# Designing a minibinder for a Yarrowia N-acetyltransferase domain-containing protein

The target is an N-acetyltransferase domain-containing protein from Yarrowia.

Target sequence: MRDTIETERLILSRHKVEDLDDSFALWNDEETVKFCGGARPRPTVWTKLLYHRAHWDHYGYGCYVVRLKETGEYLGEIGTNHFMRDSEPEYSPLMPEAGWVVNPKYHGKGIATEALKAIFKEADSSDKISHPICCIIDHGENEPSRAIARKFGFKPQPGTLKLGDEEVDLWIREKQN

Starting binder: MKVTENMSPSEYEEILLESSKKYMRENKEFFKKELDLDDEEFEDYVANKFDEPFQDLMEWFKNR

A model of the two together, with the target as the first chain:
């Protein structure tokens, strides 16, 4: 996958140490904290940054930092990763897992859609990423994430999975031509 | 780069851990400032102390 992707409004790039303050702000935003089980200590945030760097170096794909092209504002973290989860047999650690976290100030502006469109255009046009790709969506109220998954051709799988104390649904996307 | 289907979870974690340490050393002055460490303390942290927070992150991924 390309290290940098430019869209109409967005720059997608690999994590760098210079992104730490903005990533820390994202993962400690009051709206984000409500959805993510609490504020993340700064060492946890840069350990995740290091993980995303290492993942990319190993696989040649991973999580992008998403910035607004016009202003440089940090809009989110969106990509495909291997998380090695201890989940049900339907989840395979060999499948990349798509994830999208958008800054709450920019919700409802099609940011995740624009970023994922560019990511999957490259993923579908090459053999540089493993297929199928999955995503994991909380079983409860999360229609916005389900709408995005349907838009990109993810199909819900039967049953639910447990991640810690949470029930989640597995969705799978085949490579599209 | 292709995903290897024969890689054990421990082999995966070790590869990513060592790559993470490499990037920390490449950005030594950033992480020295972030951790408030001198050169000796930084090398000790990367070599002997970073494994734990990295393993905690891997465990968090497994349990969400």
């Amino acid at each position: 996958m390309r290290d940098t992707i430019e869209t109409e409004r967005l720059i997608l790039s690999r994590h760098k140490v210079e992104d730490l303050d903005d990533s820390f702000a994202l993962w400690n935003d009051e709206e984000t904290v409500k959805f993510c089980g609490g504020a993340r200590p700064r060492p946890t945030v840069w350990t995740k940054l290091l993980y995303h760097r290492a993942h990319w170096d190993h696989y040649g794909y991973g999580c992008y930092v998403v910035r607004l092209k016009e202003t440089g504002e940090y809009l989110g973290e969106i990509g495909t990763n291997h998380f090695m989860r201890d989940s049900e047999p339907e989840y395979s650690p060999l499948m990349p897992e798509a994830g999208w976290v958008v800054n709450p100030k920019y919700h409802g502006k099609g940011i995740a859609t624009e970023a994922l469109k560019a990511i999957f255009k490259e993923a579908d046009s090459s053999d540089k990423i493993s297929h199928p790709i999955c995503c994991i969506i909380d079983h409860g109220e999360n229609e916005p994430s389900r709408a995005i998954a349907r838009k990109f051709g993810f199909k819900p799988q039967p049953g639910t999975l447990k991640l810690g104390d949470e029930e989640v649904d597995l969705w799978i996307r085949e490579k599209q031509n | 780069m292709k995903v290897t289907e024969n890689m054990s979870p421990s082999e995966y974690e070790e590869i990513l851990l060592e790559s993470s340490k490499k990037y920390m050393r490449e950005n030594k002055e950033f992480f020295k400032k972030e951790l408030d460490l001198d050169d000796e303390e930084f090398e000790d942290y990367v070599a002997n102390k970073f494994d734990e927070p990295f393993q905690d992150l891997m465990e968090w991924f497994k349990n969400r």

Every structure and binding outcome here is predicted by computation rather than measured.

## The binder's ends and helices

Does mutating the binder's Y to M at position 12, K to S at 62 and R to F at 64 leave predicted binding unchanged?

Yes, essentially, so the starting design remains the running best. M12 gives up tyrosine's hydrogen bonds to target Y51 and H82 but rests against M84 and P93. S62 loses a backbone hydrogen bond to target D86, while F64 trades a salt bridge with D138 for contacts with C36 and R85. Gains may offset losses.

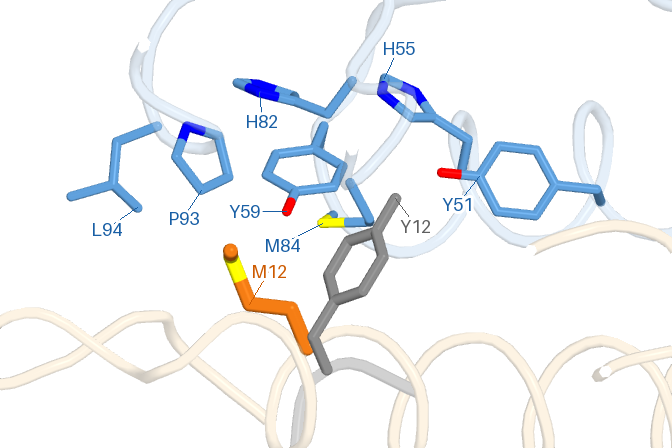
Y to M at binder position 12, near target Y51, H82, M84 and P93, with the old side chain gray, the new one orange and target residues blue. Only one of the repeated predictions is pictured each time, with dashes for its possible hydrogen bonds; the discussion ignores those that don't recur across predictions.

Do M to R at position 1, F to Y at 30 and R to W at 64 bring about stronger predicted binding than the running best's?

No, predicted binding weakens. R1 only grazes target H58, where methionine lay snugly. Y30 keeps target V17 and L20, though it brings a hydroxyl to a greasy patch. W64 replaces the bridge to target D138 with contacts to W27, C36, F83 and R85, showing that extra contacts need not mean a better design.

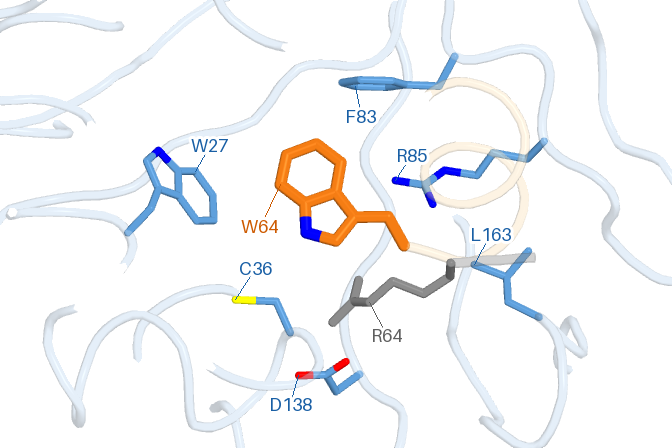
R to W at binder position 64, with target W27, C36, F83, R85 and D138.

Do F to I at position 30, L to M at 57 and R to A at 64 improve binding, or are they a liability?

They are a predicted liability. The smaller I30 reaches target V17 but no longer L20, and A64 cannot pair with D138. M57 keeps leucine's partners, target T47, K48 and Y51, so the visible losses lie at the other sites.

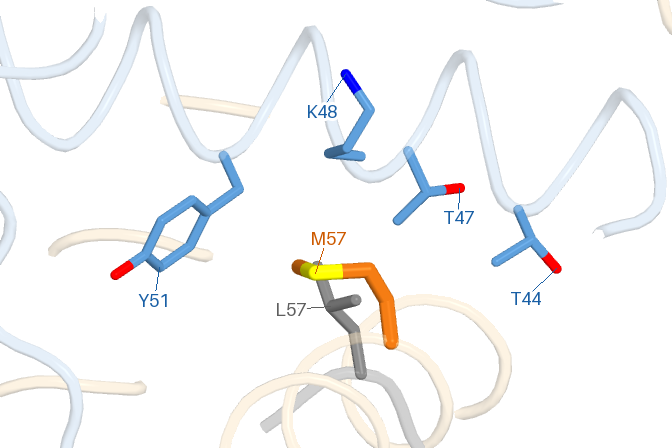
L to M at binder position 57, with target T47, K48 and Y51.

Will L to M at position 35, F to S at 54 and F to Q at 61 let the binder engage the target more strongly?

No, less strongly in the prediction, and the pose shifts. M35 still meets target W46, and position 54 has little contact before or after. Q61, however, leaves the aromatic site at target Y51 and F83 for W100, C135 and I137, hydrogen bonding with A98 and N142. Losing the binder's rings may remove what holds its third helix in place.

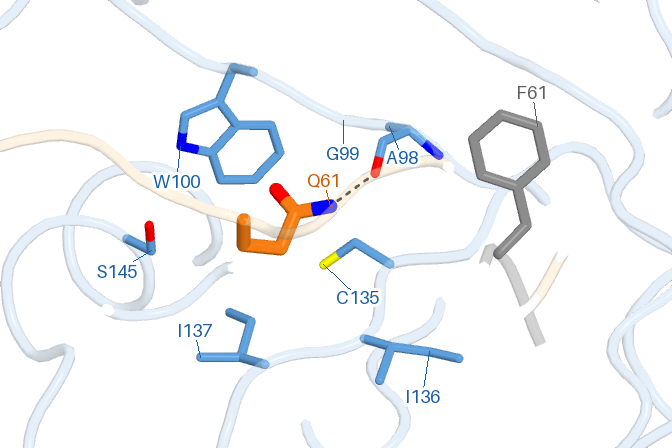
F to Q at binder position 61, with the old binder overlaid on the new pose near target A98, W100, C135 and I137.

Do V to E at position 3, L to Y at 35 and K to Q at 62 favor or disfavor binding?

They disfavor it, by prediction. E3 lets go of target Y59, whose ring plausibly suits a nonpolar neighbor better. Y35 stays against target W46, and Q62 keeps the backbone bond to D86 but loses its close fit there.

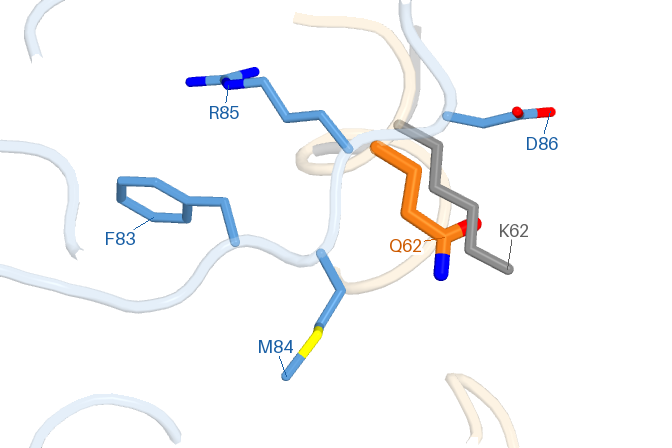
K to Q at binder position 62, with target M84, R85 and D86.

What do M to I at position 1, Y to K at 23, L to R at 35 and P to V at 53 do to the interaction?

They are predicted to loosen it severely, leaving no reliable placement of the binder. In the running best, M1 meets target H58, Y23 spans V17, L50 and R53, L35 covers W46, and P53 skims T47. Positive charges near target R53 and W46 could be costly, but without a pose that is conjecture.

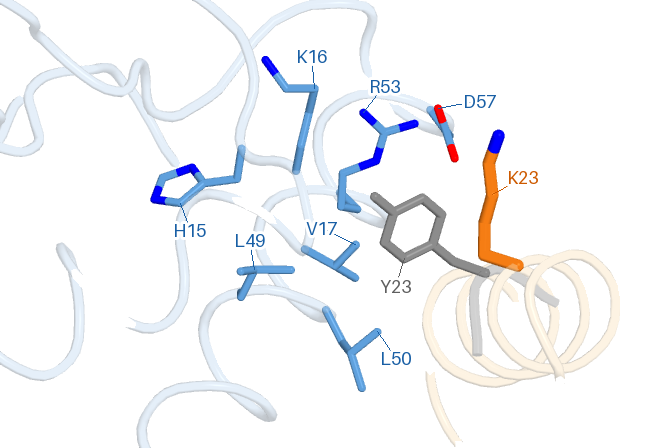
Y to K at binder position 23, overlaid on the earlier pose near target V17, L50 and R53.

## Around target L50 and W46

Do K to M at position 2, S to A at 20 and N to G at 63 leave predicted binding unchanged?

No, it goes up, and this mutant becomes the running best, carrying all three mutations forward. A20 swaps a hydrogen bond to the backbone of target L50 for nonpolar contact with that residue. M2, like the lysine, has no lasting contact, and G63 loses a backbone bond to target G164. Elsewhere, binder F54 settles against target Y51 and binder R64 pairs with target D86. No single mutation can be credited.

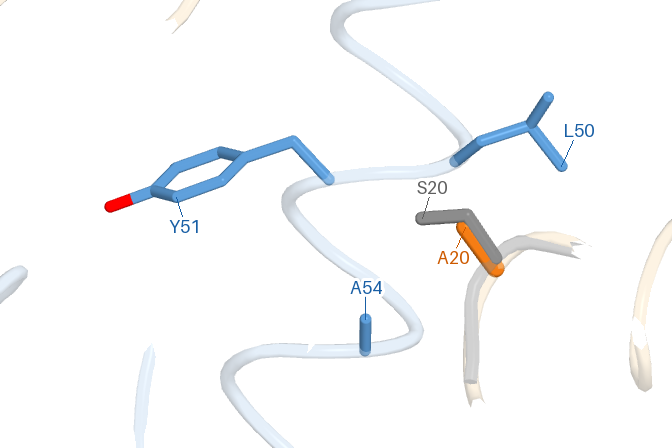
S to A at binder position 20, with target L50, Y51 and A54.

Do N to Q at position 27, Y to E at 45 and F to Y at 54 give stronger predicted binding than the running best's?

No, it weakens sharply, and no dependable pose emerges. Binder N27, Y45 and F54 lie against target V17, W46 and Y51, respectively. Replacing a ring with a carboxylate beside W46 is the most drastic change, though the model cannot establish it as the cause.

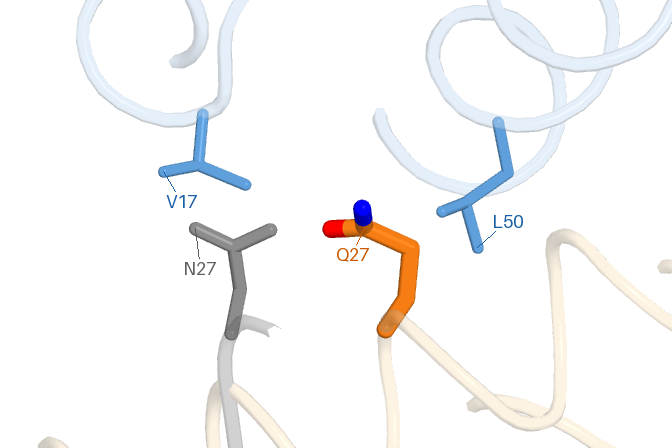
N to Q at binder position 27, overlaid on the earlier pose near target V17 and L50.

Are E to K at position 34, W to F at 60 and R to Q at 64 an improvement or a liability?

They are a large predicted liability. E34 forms a salt bridge with target R42 and leans on W46. K34 finds target D21 and L20 instead, but puts a positive charge near R42, which probably repels it. The smaller F60 scarcely reaches target R40, and Q64 loses the bridge to D86.

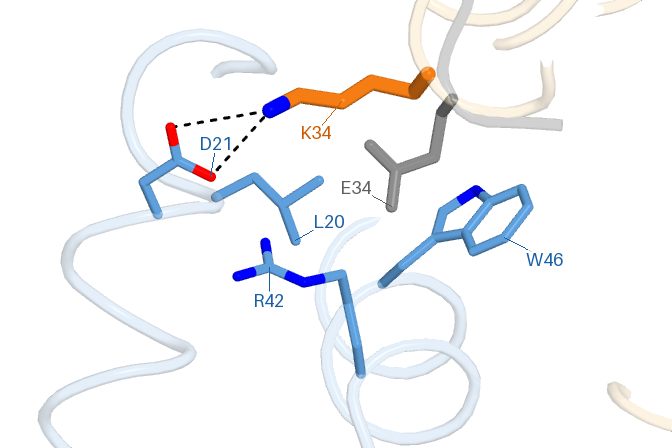
E to K at binder position 34, with target L20, D21, R42 and W46.

## Along the target helix from W46 to Y59

Will M to K at position 1, V to I at 3, Y to K at 12 and S to G at 19 let the binder engage the target more strongly?

Yes, more strongly in the prediction, and this mutant becomes the running best with all four mutations. Binder positions 1 and 3, lacking stable contacts in the previous model, now form backbone hydrogen bonds with target H58, and I3 nestles against H58 and Y59. Binder M2 also reaches Y59. K12 keeps only target M84, dropping Y59 and H82, while G19 loses serine's hydrogen bond to D57 and most contact with A54. A better anchored N-terminus may outweigh those losses.

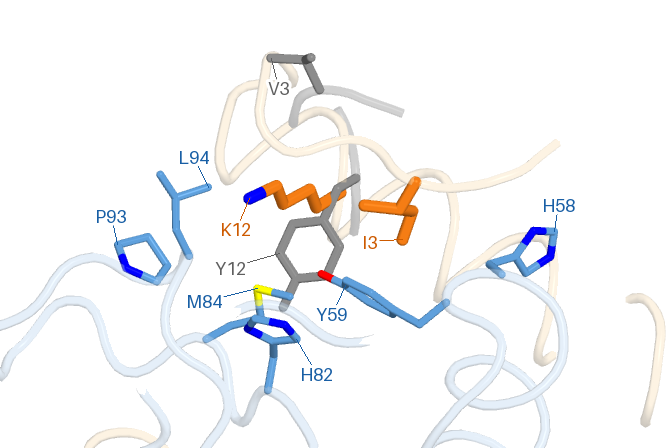
Y to K at binder position 12 and V to I at 3, with target H58, Y59, H82 and M84.

Do E to K at position 5, Y to E at 23, K to N at 62 and G to L at 63 favor or disfavor binding?

They are predicted to do neither, and the running best stays. E23 loses tyrosine's contacts with target V17 and L50 but forms a salt bridge with R53, which may compensate despite the like charge of nearby D57. K5 gives up target L94 and S130, N62 hydrogen bonds to the backbone of D86, and L63 holds no contact.

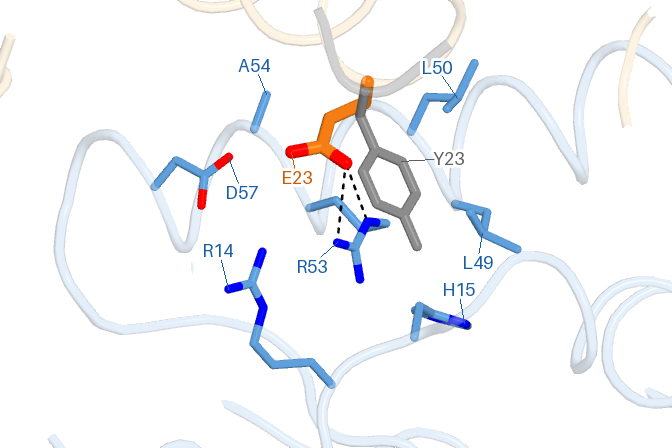
Y to E at binder position 23, with target L50, R53 and D57.

What do K to L at position 1, L to Y at 16, W to Y at 60 and F to S at 61 do to the interaction?

They loosen it greatly in the prediction, and the binder cannot be placed with confidence. In the running best, K1 bonds to target H58, L16 fits among Y51, A54, H55 and Y59, W60 covers R40, T44 and K48, and F61 meets K48, Y51 and F83. Tyrosine may crowd the site at 16, while serine cannot replace a ring at 61.

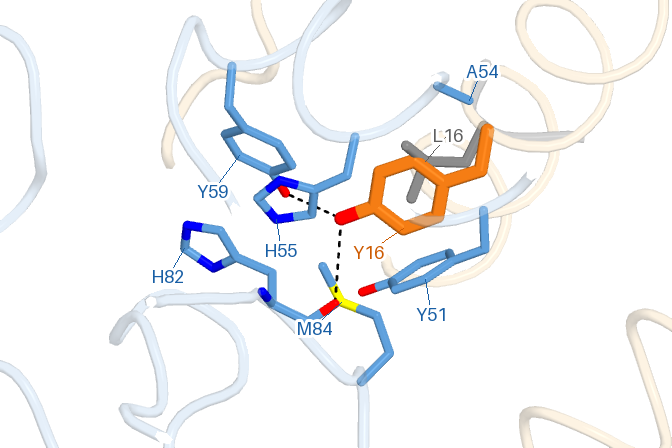
L to Y at binder position 16, overlaid on the earlier pose near target Y51, A54, H55 and Y59.

Do E to D at position 5, A to S at 20, D to S at 38 and G to N at 63 leave predicted binding unchanged?

Yes, about unchanged, and the running best stays. D5 keeps target L94 without the bond to S130, S20 still meets L50, position 38 remains out of contact, and N63 touches G164. Restoring the original residues at 20 and 63 has no evident cost here, suggesting neither earlier mutation is essential.

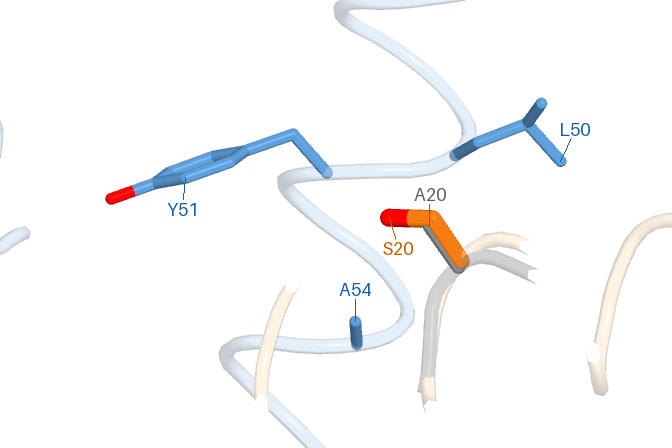
A to S at binder position 20, with target L50, Y51 and A54.

## The target's V17, W46 and L50 surface

Do A to I at position 20, F to W at 31 and E to I at 34 bring about stronger predicted binding than the running best's?

No, it weakens greatly. I20 adds target Y51 to L50, and W31 keeps V17, W46 and L50, but I34 forfeits the bridge to R42. Binder M24, Y45 and F50 all lose target W46, suggesting that the bulkier side chains prop the surfaces apart.

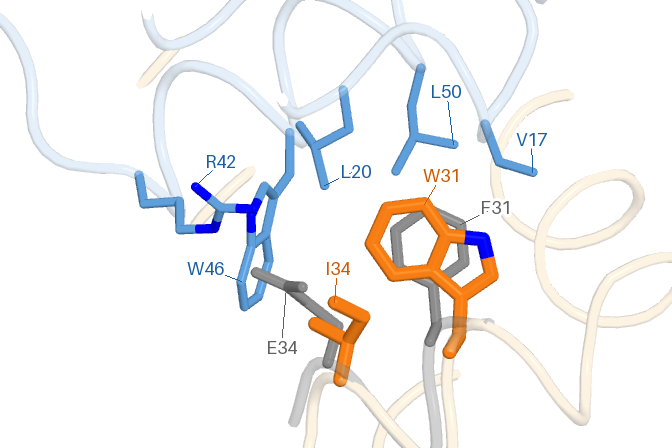
F to W at binder position 31 and E to I at 34, with target V17, R42, W46 and L50.

Do I to V at position 3, Y to F at 23 and M to A at 24 improve binding, or are they a liability?

They are a major predicted liability. V3 preserves the contacts with target H58 and Y59. F23, lacking the hydroxyl, loses the hydrogen bond to target R53 and the contact with V17. A24 keeps target W46 but falls short of L50, possibly leaving a gap.

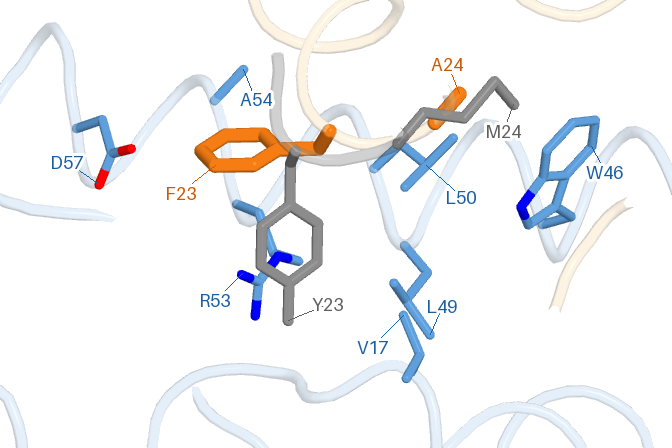
Y to F at binder position 23 and M to A at 24, with target V17, W46, L50 and R53.

Will L to F at position 16, A to L at 20, F to W at 30 and F to M at 61 let the binder engage the target more strongly?

No, far less strongly, the prediction says. F16 adds target H58 and M84, L20 adds Y51, and W30 keeps target V17 and L20, while M61 loses K48. Yet binder I3 loses its backbone bond to target H58, and binder F54 leaves Y51. Overfilling the interface may displace these neighbors.

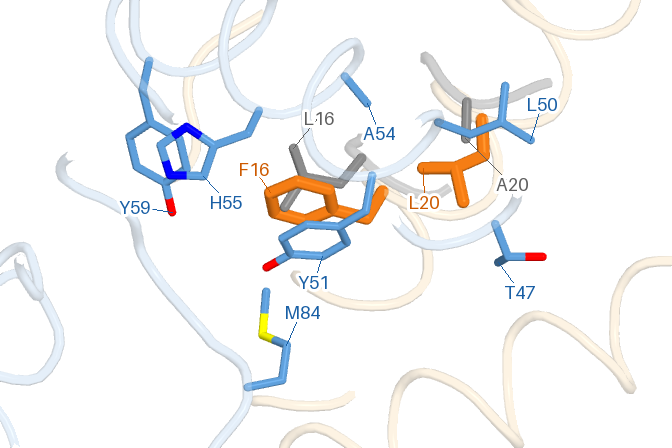
L to F at binder position 16 and A to L at 20, with target L50, Y51, A54, H55, Y59 and M84.

Do Y to M at position 23, N to R at 27 and F to S at 30 favor or disfavor binding?

They strongly disfavor predicted binding. M23 retains target L50 and R53 but loses V17 and the hydrogen bond to R53. S30 only brushes target V17 and abandons L20. R27 keeps V17 and gains a salt bridge with target E18, apparently too little to compensate.

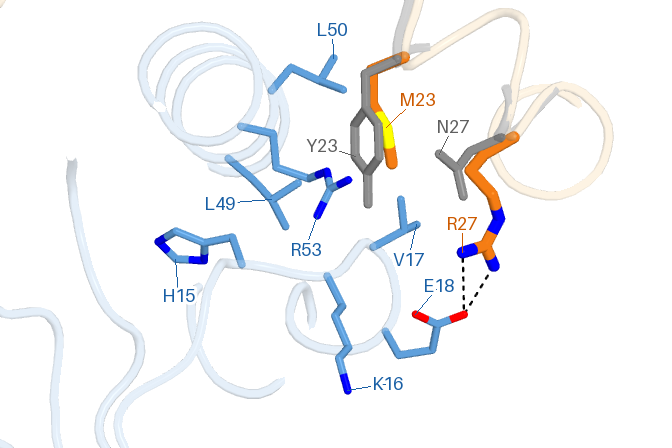
Y to M at binder position 23 and N to R at 27, with target V17, E18, L50 and R53.

## The whole interface

The best design overall carries K1, M2, I3, K12, G19, A20 and G63. It is predicted to bind better than the start, with a confidently modelled interface.

Final binder: KMITENMSPSEKEEILLEGAKKYMRENKEFFKKELDLDDEEFEDYVANKFDEPFQDLMEWFKGR

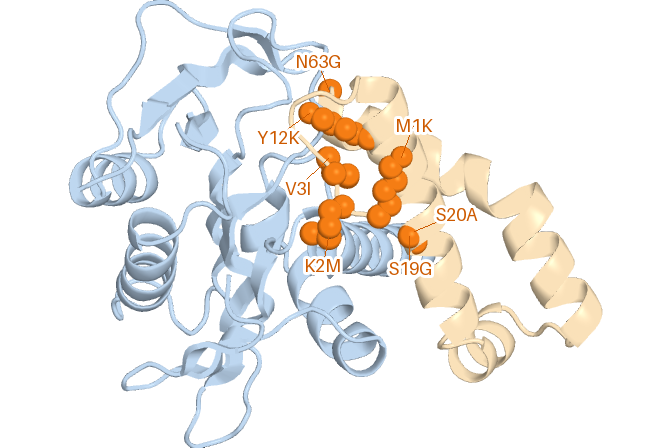
The final complex, with the target pale blue, the binder pale orange and side chains that differ from the start as orange spheres.

What does this target want from a binder? Because mutations come in groups, each preference is an inference. The predictions favor nonpolar cover for target W46, L50 and Y51, supplied by binder L16, M24, F31, L35, Y45, F50, F54, L57 and M58. They favor phenylalanine at binder position 30 against target V17 and L20, and at 61 against Y51 and F83, with binder W60 covering target R40, T44 and K48. At the edges, they favor an N-terminus fastened to target H58 and Y59, an acid at binder position 34 for target R42, and tyrosine or glutamate at 23 for a polar link to target R53. Binder position 20 fares best small, as alanine or serine, while 5, 12, 62 and 63 appear tolerant.

The predictions argue against extra bulk at binder positions 16, 20 and 31, positive charge facing target R42 or R53, and replacing the rings at binder positions 30, 45 and 61 with polar side chains.